The target was a DUF6894 domain-containing protein from Sphingomonas.

Target sequence: MIQIVDRQEQLLYEPAMPIFHIHIINQHSDCPDPEGHDLIDLEVARRVAIAGVREFLAHEIVKKGMLDLRGRVNIEDDEGVILASFPFDDAINVVGRAAV

Starting antibody Fv, numbered sequentially along each chain: VH: EVQLLESGGGLVQPGGSLRLSCGASGFRVSKRTMSWVRQAPQKGLEWVSGIKRKGGTTNYADSVKGRFTISRDNSRNTVYLQMNSLRAEDTAIYYCAKSYGASSLLWYLEYFDPWGQGTLVTVSS VL: DIVMTQSPDSLAVSLGERATINCKSSQSLLLFSDDDILLAWYQQKPGQPPKVLISWFDYRESGVPDRFSGSGSGTDFTLTINSLQAEDVAVYFCQQLKSKPPTFGQGTRLEIK

The two are predicted to dock like this:
Amino acid sequence: MIQIVDRQEQLLYEPAMPIFHIHIINQHSDCPDPEGHDLIDLEVARRVAIAGVREFLAHEIVKKGMLDLRGRVNIEDDEGVILASFPFDDAINVVGRAAV
Amino acid sequence: EVQLLESGGGLVQPGGSLRLSCGASGFRVSKRTMSWVRQAPQKGLEWVSGIKRKGGTTNYADSVKGRFTISRDNSRNTVYLQMNSLRAEDTAIYYCAKSYGASSLLWYLEYFDPWGQGTLVTVSS
Amino acid sequence: DIVMTQSPDSLAVSLGERATINCKSSQSLLLFSDDDILLAWYQQKPGQPPKVLISWFDYRESGVPDRFSGSGSGTDFTLTINSLQAEDVAVYFCQQLKSKPPTFGQGTRLEIK
């Protein structure tokens, strides 16, 4: 009995219903997403990840008065394969300060 | 290929109980967030309850909290809705649905596809 | 809870003409930009369960014809069906995706004139 796809869950053959794990990783602690999200595709998962990072950073500003951009988000499948990864900087635009 | 089939609806008196079943094929209910949504002629569509894939965390609409219990049996690939202390306003077609979604403190993403065919629950004297 | 209100309650449109269905939310569904509006549209044909047509404001789901489109801003949203076909006879619902619990509009019945 070798056909894994047919036997029980059709796990490898459920491409229309992907699960995405959106892990927020910063310098102090991880905010893992062990349950994951049932999202239509990676493009939607990226939008969700950006929203999550923005909310996380906003919460840190309210709580600590600090904007700490040393972090990233990883979007993974159920197998733990990283499908996308981007730094917090990619989720926001900082305006009104001279950059060097 | 993905299908959901509800059963267990019927006529019941106020204060009575019913248990609805939702059999799934084409995917595992243990790996998905599943929801019950009801449709009444006067109230339209109303989300009732949901159960998350991992840990089985459950959520309920305020209108049914304490009276309804969502559960699942992974070996039967089936989701249940136990409805107790039924009221006339619970009369509706009850749909089982698979949820897409994510949530945070400031926003919530949840929508439903596919839906089952529905099962009618009628609560009257 | 965010209240969703649709208009009109029913609409009759000739084959091949444009149908427009409106939905209004009691709170802004805008998250970050016009592309991040948390709204979905469902179609429910007679005797069938609802089916999602458009998610995430204007993301047309797989298999949904190009004649369906979503638009709007903030609290006012529109489902447009260009060149109405006979199979488009249905009740259409909007749903907000922004806050728990998810809530739906009361529905708009679309018929062929």

None of these antibodies was made or assayed, so every structure and binding effect is a prediction.

The first step combined heavy-chain A102Y and L109W, and the design ranked about the same. In CDR-H3, Tyr102 lay against target His37 and Val48 just as alanine had, while Trp109 reached target Leu39, Val44 and Val48, where leucine had made no lasting contact. The extra hydrophobic contact brought no net gain, so the starting design remained the template, the base for further mutations.

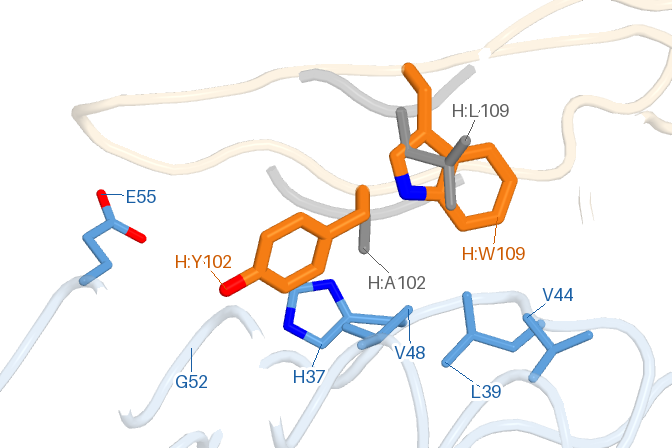
Heavy-chain A102Y and L109W near target His37, Leu39, Val44 and Val48, with old side chains gray, new ones orange and target residues blue. Dashes in these pictures mark polar contacts in a single prediction; only those that persist from model to model count as bonds in the text.

With heavy-chain G101N and W107E, predicted affinity fell. Gly101 had formed a backbone-to-backbone hydrogen bond with target Asp38, and Trp107 had rested on target Ala51. The variant could not be placed reliably, so the cause was unclear, though glutamate may be a poor partner for a nonpolar helix face.

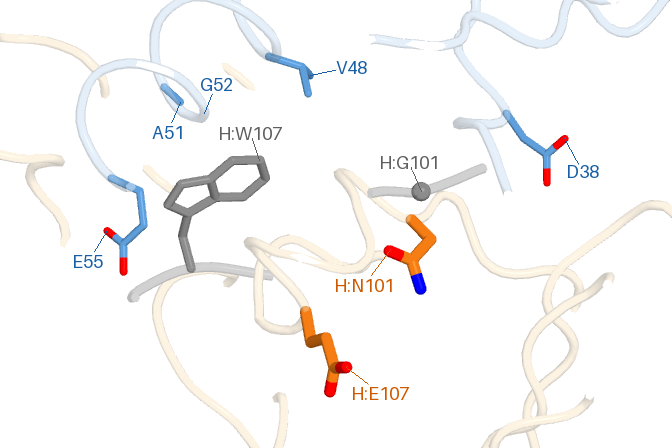
Heavy-chain G101N and W107E with target Asp38, Val48, Ala51 and Glu55.

Heavy-chain G26Y and L105I left the ranking essentially unchanged and were not kept. Position 26 in CDR-H1 only grazed the target before and after. Residue 105 bonded to target Glu55 through its backbone, something isoleucine could do as readily as leucine.

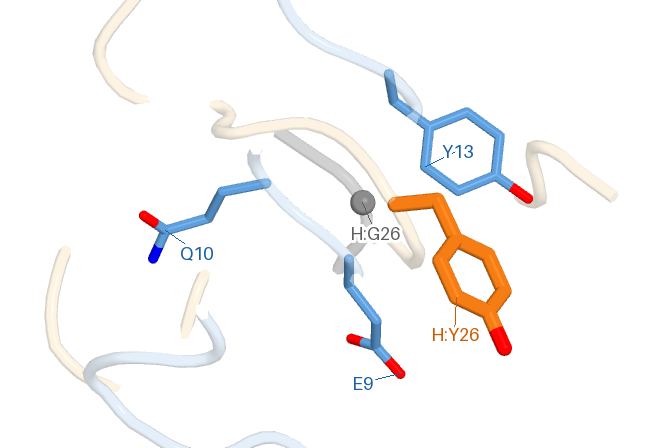
Heavy-chain G26Y beside target Glu9, Gln10 and Tyr13.

Pairing heavy-chain F27W with light-chain F32K was predicted to destabilize the complex. Heavy-chain Phe27 had leaned on target Met17, and light-chain Phe32 had covered target Ala51 and Arg54. No trustworthy pose emerged. Lysine next to that arginine might be repelled, but neither mutation could be blamed alone.

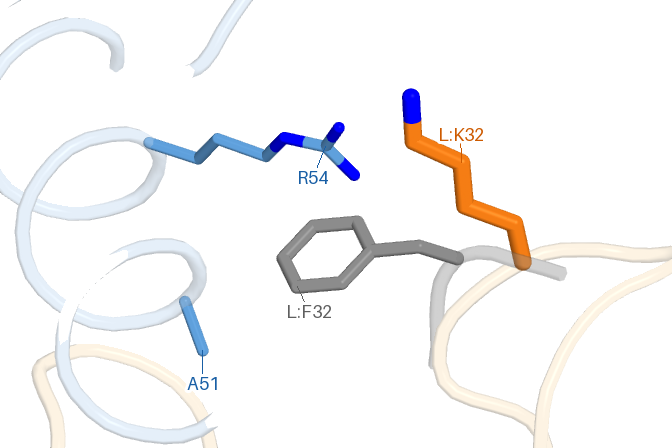
Light-chain F32K beside target Ala51 and Arg54.

Next came heavy-chain Y100D and G101S, which ranked worse. Tyr100 had stretched across target Asp38, Leu39 and Ile40, next to the backbone bond made by Gly101. The new binding geometry was uncertain, but aspartate plausibly sacrificed the ring's packing while bringing negative charge to an acidic loop.

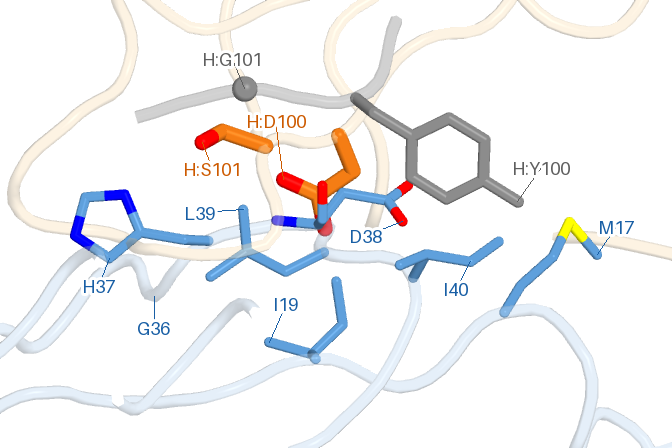
Heavy-chain Y100D and G101S along the target loop from Gly36 to Ile40.

Predicted affinity fell for heavy-chain K52R together with light-chain L39V and D58N. Lys52 in CDR-H2 had merely brushed target Glu35, and neither light-chain residue had held a steady contact. With no dependable model of the variant complex, the contacts left this loss unexplained.

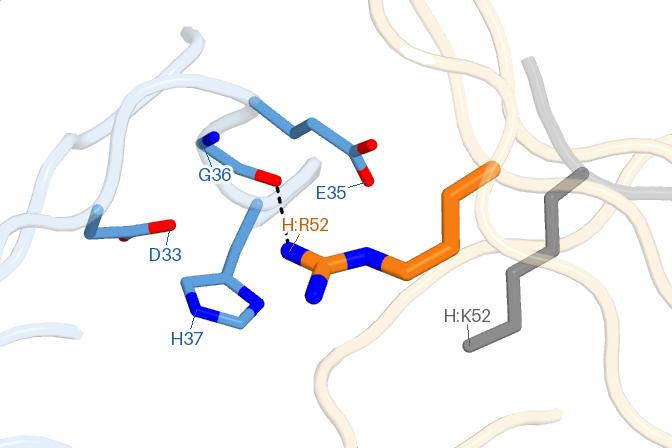
Heavy-chain K52R near target Asp33, Glu35, Gly36 and His37.

Light-chain F57Y and E61L, both in CDR-L2, ranked better and became the new template. Glu61 had hardly reached target Ile40, whereas leucine settled against it. Position 57 stayed out of steady contact, so the hydrophobic match was the likelier explanation, although it was never tested alone. Elsewhere, light-chain Tyr59 gained packing against target Asp41, and heavy-chain Arg53 traded a salt bridge with target Asp78 for a hydrogen bond to the backbone of target Gly36.

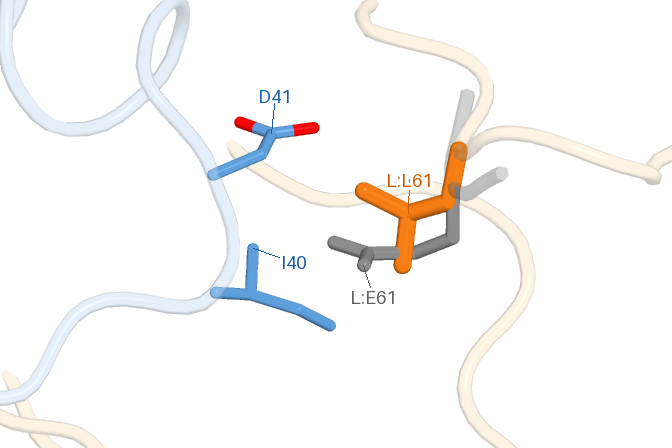
Light-chain E61L beside target Ile40 and Asp41.

On that template, heavy-chain K31R, S99A and G101T raised predicted affinity, and all were carried forward. Arg31 only skimmed target Asp78, Ala99 remained at the fringe of target Asp38, and Thr101 preserved the backbone bond to that aspartate. Heavy-chain Arg32 picked up a salt bridge with target Glu14. Threonine may have stiffened CDR-H3 in a useful shape, but the contacts did not single out a cause.

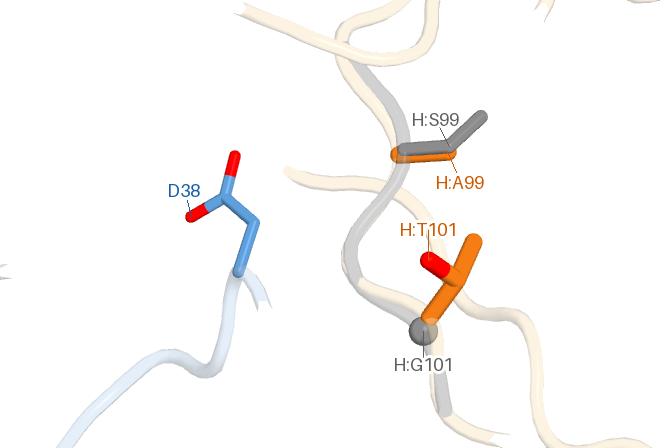
Heavy-chain G101T and S99A next to target Asp38.

Heavy-chain G26I, Y100F and W107R ranked far worse. Ile26 made only glancing contacts, and Phe100 retained tyrosine's packing partners. Arg107 exchanged tryptophan's contact with target Ala51 for a salt bridge to target Glu55, while heavy-chain Tyr111 came away from target Ile40. The new charge pair evidently could not offset the costs, which may have included the lost packing or the missing tyrosine hydroxyl.

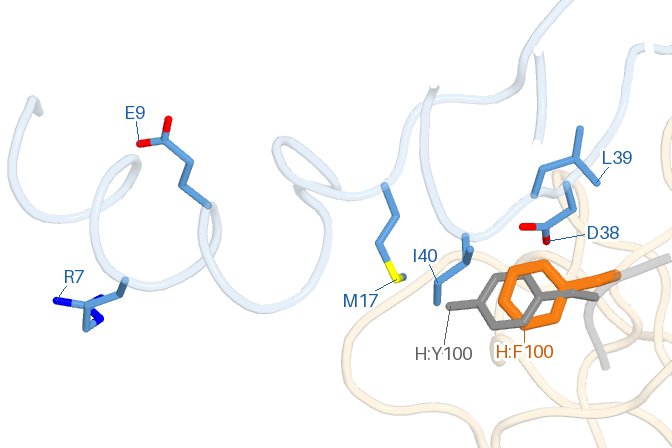
Heavy-chain Y100F with target Met17, Asp38, Leu39 and Ile40.

Light-chain L31I and S55W were predicted to destabilize the complex. Tryptophan at framework position 55 pressed against target Val44 and Arg47, where serine had made little contact. However, Ile31 and its light-chain neighbor Phe32 both lost their packing against target Ala51, and heavy-chain Tyr111 lost target Ile40. Contact gained on one part of the helix seemed to be outweighed by these losses.

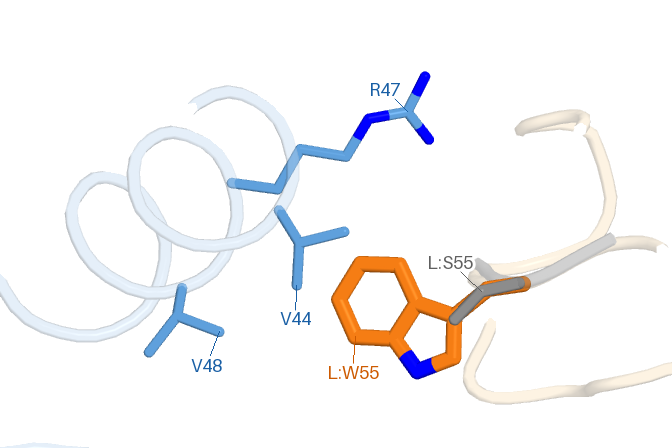
Light-chain S55W facing target Val44, Arg47 and Val48.

The next step introduced heavy-chain L105Q and W107Y, and predicted affinity rose, making this the template. Gln105 gave up the backbone bond to target Glu55, Tyr107 only lightly touched target Val48 and Ala51, and heavy-chain Ala102 slipped off target His37. These thinner contacts did not explain the gain. Possibly the more polar side chains suited a partly exposed stretch of CDR-H3.

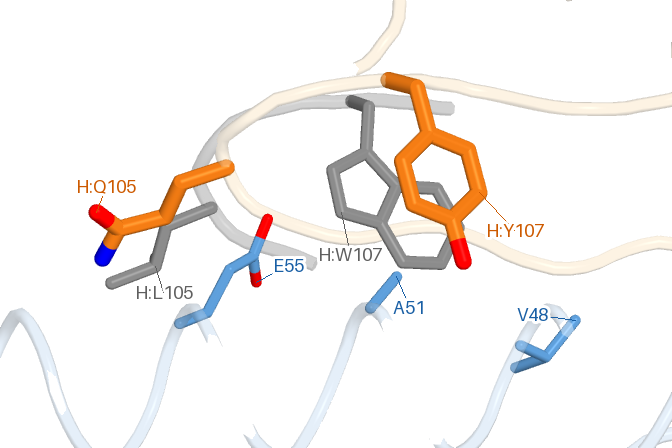
Heavy-chain W107Y and L105Q near target Val48, Ala51 and Glu55.

Heavy-chain K54E and K98Y lowered predicted affinity. In CDR-H2, Glu54 lost the contact lysine had made with target Glu35. Tyr98 still lay against target Met17, but replaced the salt bridge to target Asp38 with packing and a hydrogen bond. Although heavy-chain Arg53 now paired with that aspartate, removing positive charge opposite an acidic loop probably hurt.

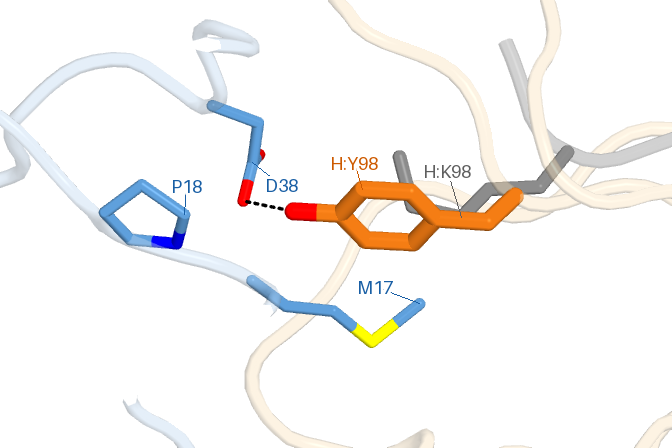
Heavy-chain K98Y among target Met17, Pro18 and Asp38.

The design carrying heavy-chain T101G and L106F ranked worse. The restored glycine kept the backbone bond to target Asp38, and Phe106 sat against target Glu55 as leucine had. Such similar contacts offered no clear reason. The result fitted the idea that threonine steadied the loop, though the bulkier phenylalanine could equally have been responsible.

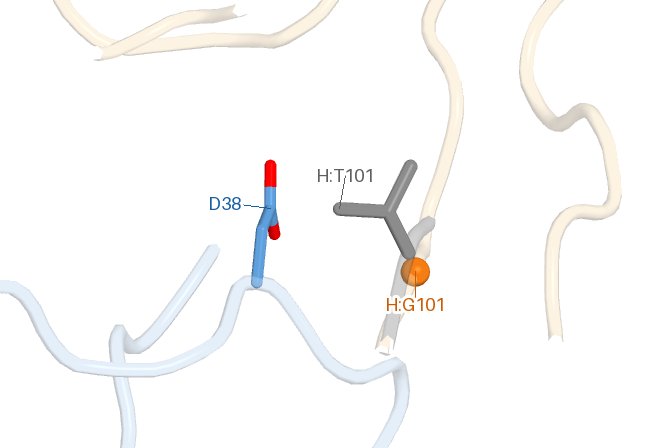
Heavy-chain T101G next to target Asp38.

With heavy-chain Y100N, S104P and Y111N, predicted affinity fell sharply. Asn100 held on to target Leu39 and Ile40 but no longer covered Asp38, and Asn111 kept little of tyrosine's contact with target Ile40. Pro104 lost serine's hydrogen bond to target Glu55 and met target Glu35 instead, while heavy-chain Leu106 also left Glu55. Removing aromatic surface while constraining the backbone likely disrupted the fit of CDR-H3.

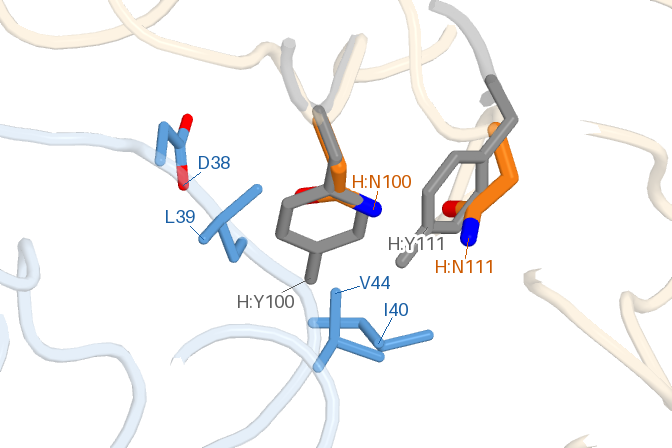
Heavy-chain Y100N and Y111N around target Asp38, Leu39, Ile40 and Val44.

Heavy-chain Y107M plus light-chain L61F ranked worse. Met107 made only a faint contact with target Ala51, and Phe61 occupied leucine's place against target Ile40. Some contacts appeared elsewhere, but light-chain Asp58 lost the salt bridge it made to target Arg47 in the template, and heavy-chain Arg53 lost its bond to target Gly36. Those indirect losses may have tipped the balance.

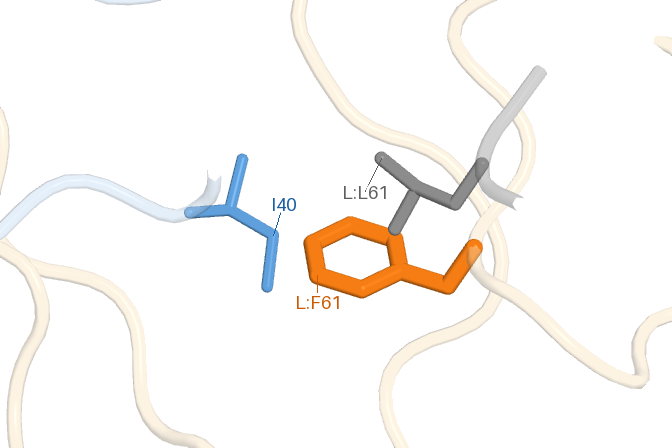
Light-chain L61F beside target Ile40.

Heavy-chain Y100E and L106Y were predicted to destabilize the complex severely. Tyr106 maintained leucine's contact with target Glu55. Glu100 hydrogen-bonded to the backbone of target Leu39 and Ile40, but put a negative charge close to target Asp38, where the aromatic ring had rested. Repulsion was a likely contributor, consistent with the earlier step that placed aspartate here.

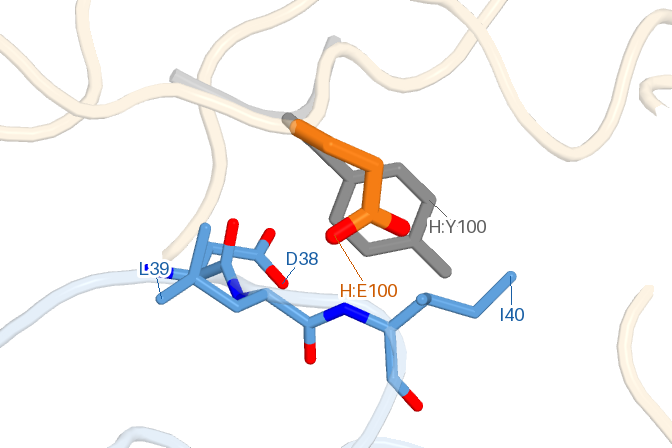
Heavy-chain Y100E beside target Asp38, Leu39 and Ile40.

Heavy-chain A102V and D113W, combined with light-chain D58G, ranked far worse. Val102 added target His37 to its contact with Val48, and Trp113 reached target Tyr13, Glu14 and Pro15, whereas aspartate had only grazed Ile40. Gly58 gave up the salt bridge to target Arg47. The pose shifted, and heavy-chain Phe27 and Arg32 lost their packing against target Met17, so the new contacts apparently came at the expense of more useful ones.

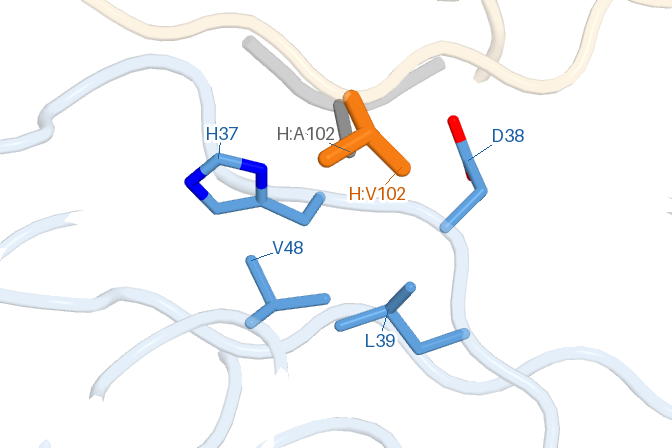
Heavy-chain A102V near target His37, Asp38, Leu39 and Val48.

The best design overall carried light-chain F57Y and E61L with heavy-chain K31R, S99A, G101T, L105Q and W107Y. It ranked far better than the start, and its interface was predicted with moderate confidence.

Final sequence: VH: EVQLLESGGGLVQPGGSLRLSCGASGFRVSRRTMSWVRQAPQKGLEWVSGIKRKGGTTNYADSVKGRFTISRDNSRNTVYLQMNSLRAEDTAIYYCAKAYTASSQLYYLEYFDPWGQGTLVTVSS VL: DIVMTQSPDSLAVSLGERATINCKSSQSLLLFSDDDILLAWYQQKPGQPPKVLISWYDYRLSGVPDRFSGSGSGTDFTLTINSLQAEDVAVYFCQQLKSKPPTFGQGTRLEIK

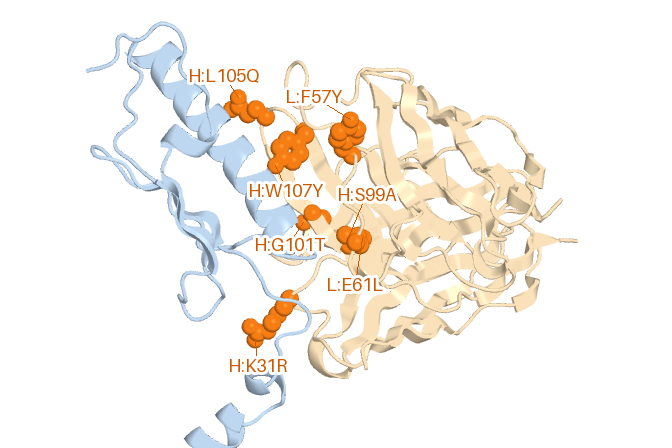
The whole final complex, with the target pale blue, the antibody pale orange and side chains that differ from the start as orange spheres.

The predictions favored a binder that met the target's acidic loop with positive charge and aromatic surface. Heavy-chain Arg32 and Lys98 paired with target Asp38, Tyr100 covered target Asp38 through Ile40, and Thr101 supplied a backbone bond. Heavy-chain Arg53 and Lys54 engaged target Glu35. The nearby hydrophobic residues took nonpolar or aromatic partners: heavy-chain Val2 and Phe27 for target Met17, and heavy-chain Tyr111 and light-chain Leu61 for target Ile40.

Along the target's helix, the favored design used acidic side chains, with light-chain Asp58 and Asp35 opposite target Arg47 and Arg54. Light-chain Phe32, Trp56 and Tyr59 provided aromatic packing, while heavy-chain Ser104 and Leu106 held target Glu55.

Because mutations came in groups, the cautions remained inferences. The predictions disfavored replacing heavy-chain Tyr100, placing a charge at heavy-chain position 107, stripping lysines from opposite the acidic loop, and adding bulk that won new contacts while displacing established ones.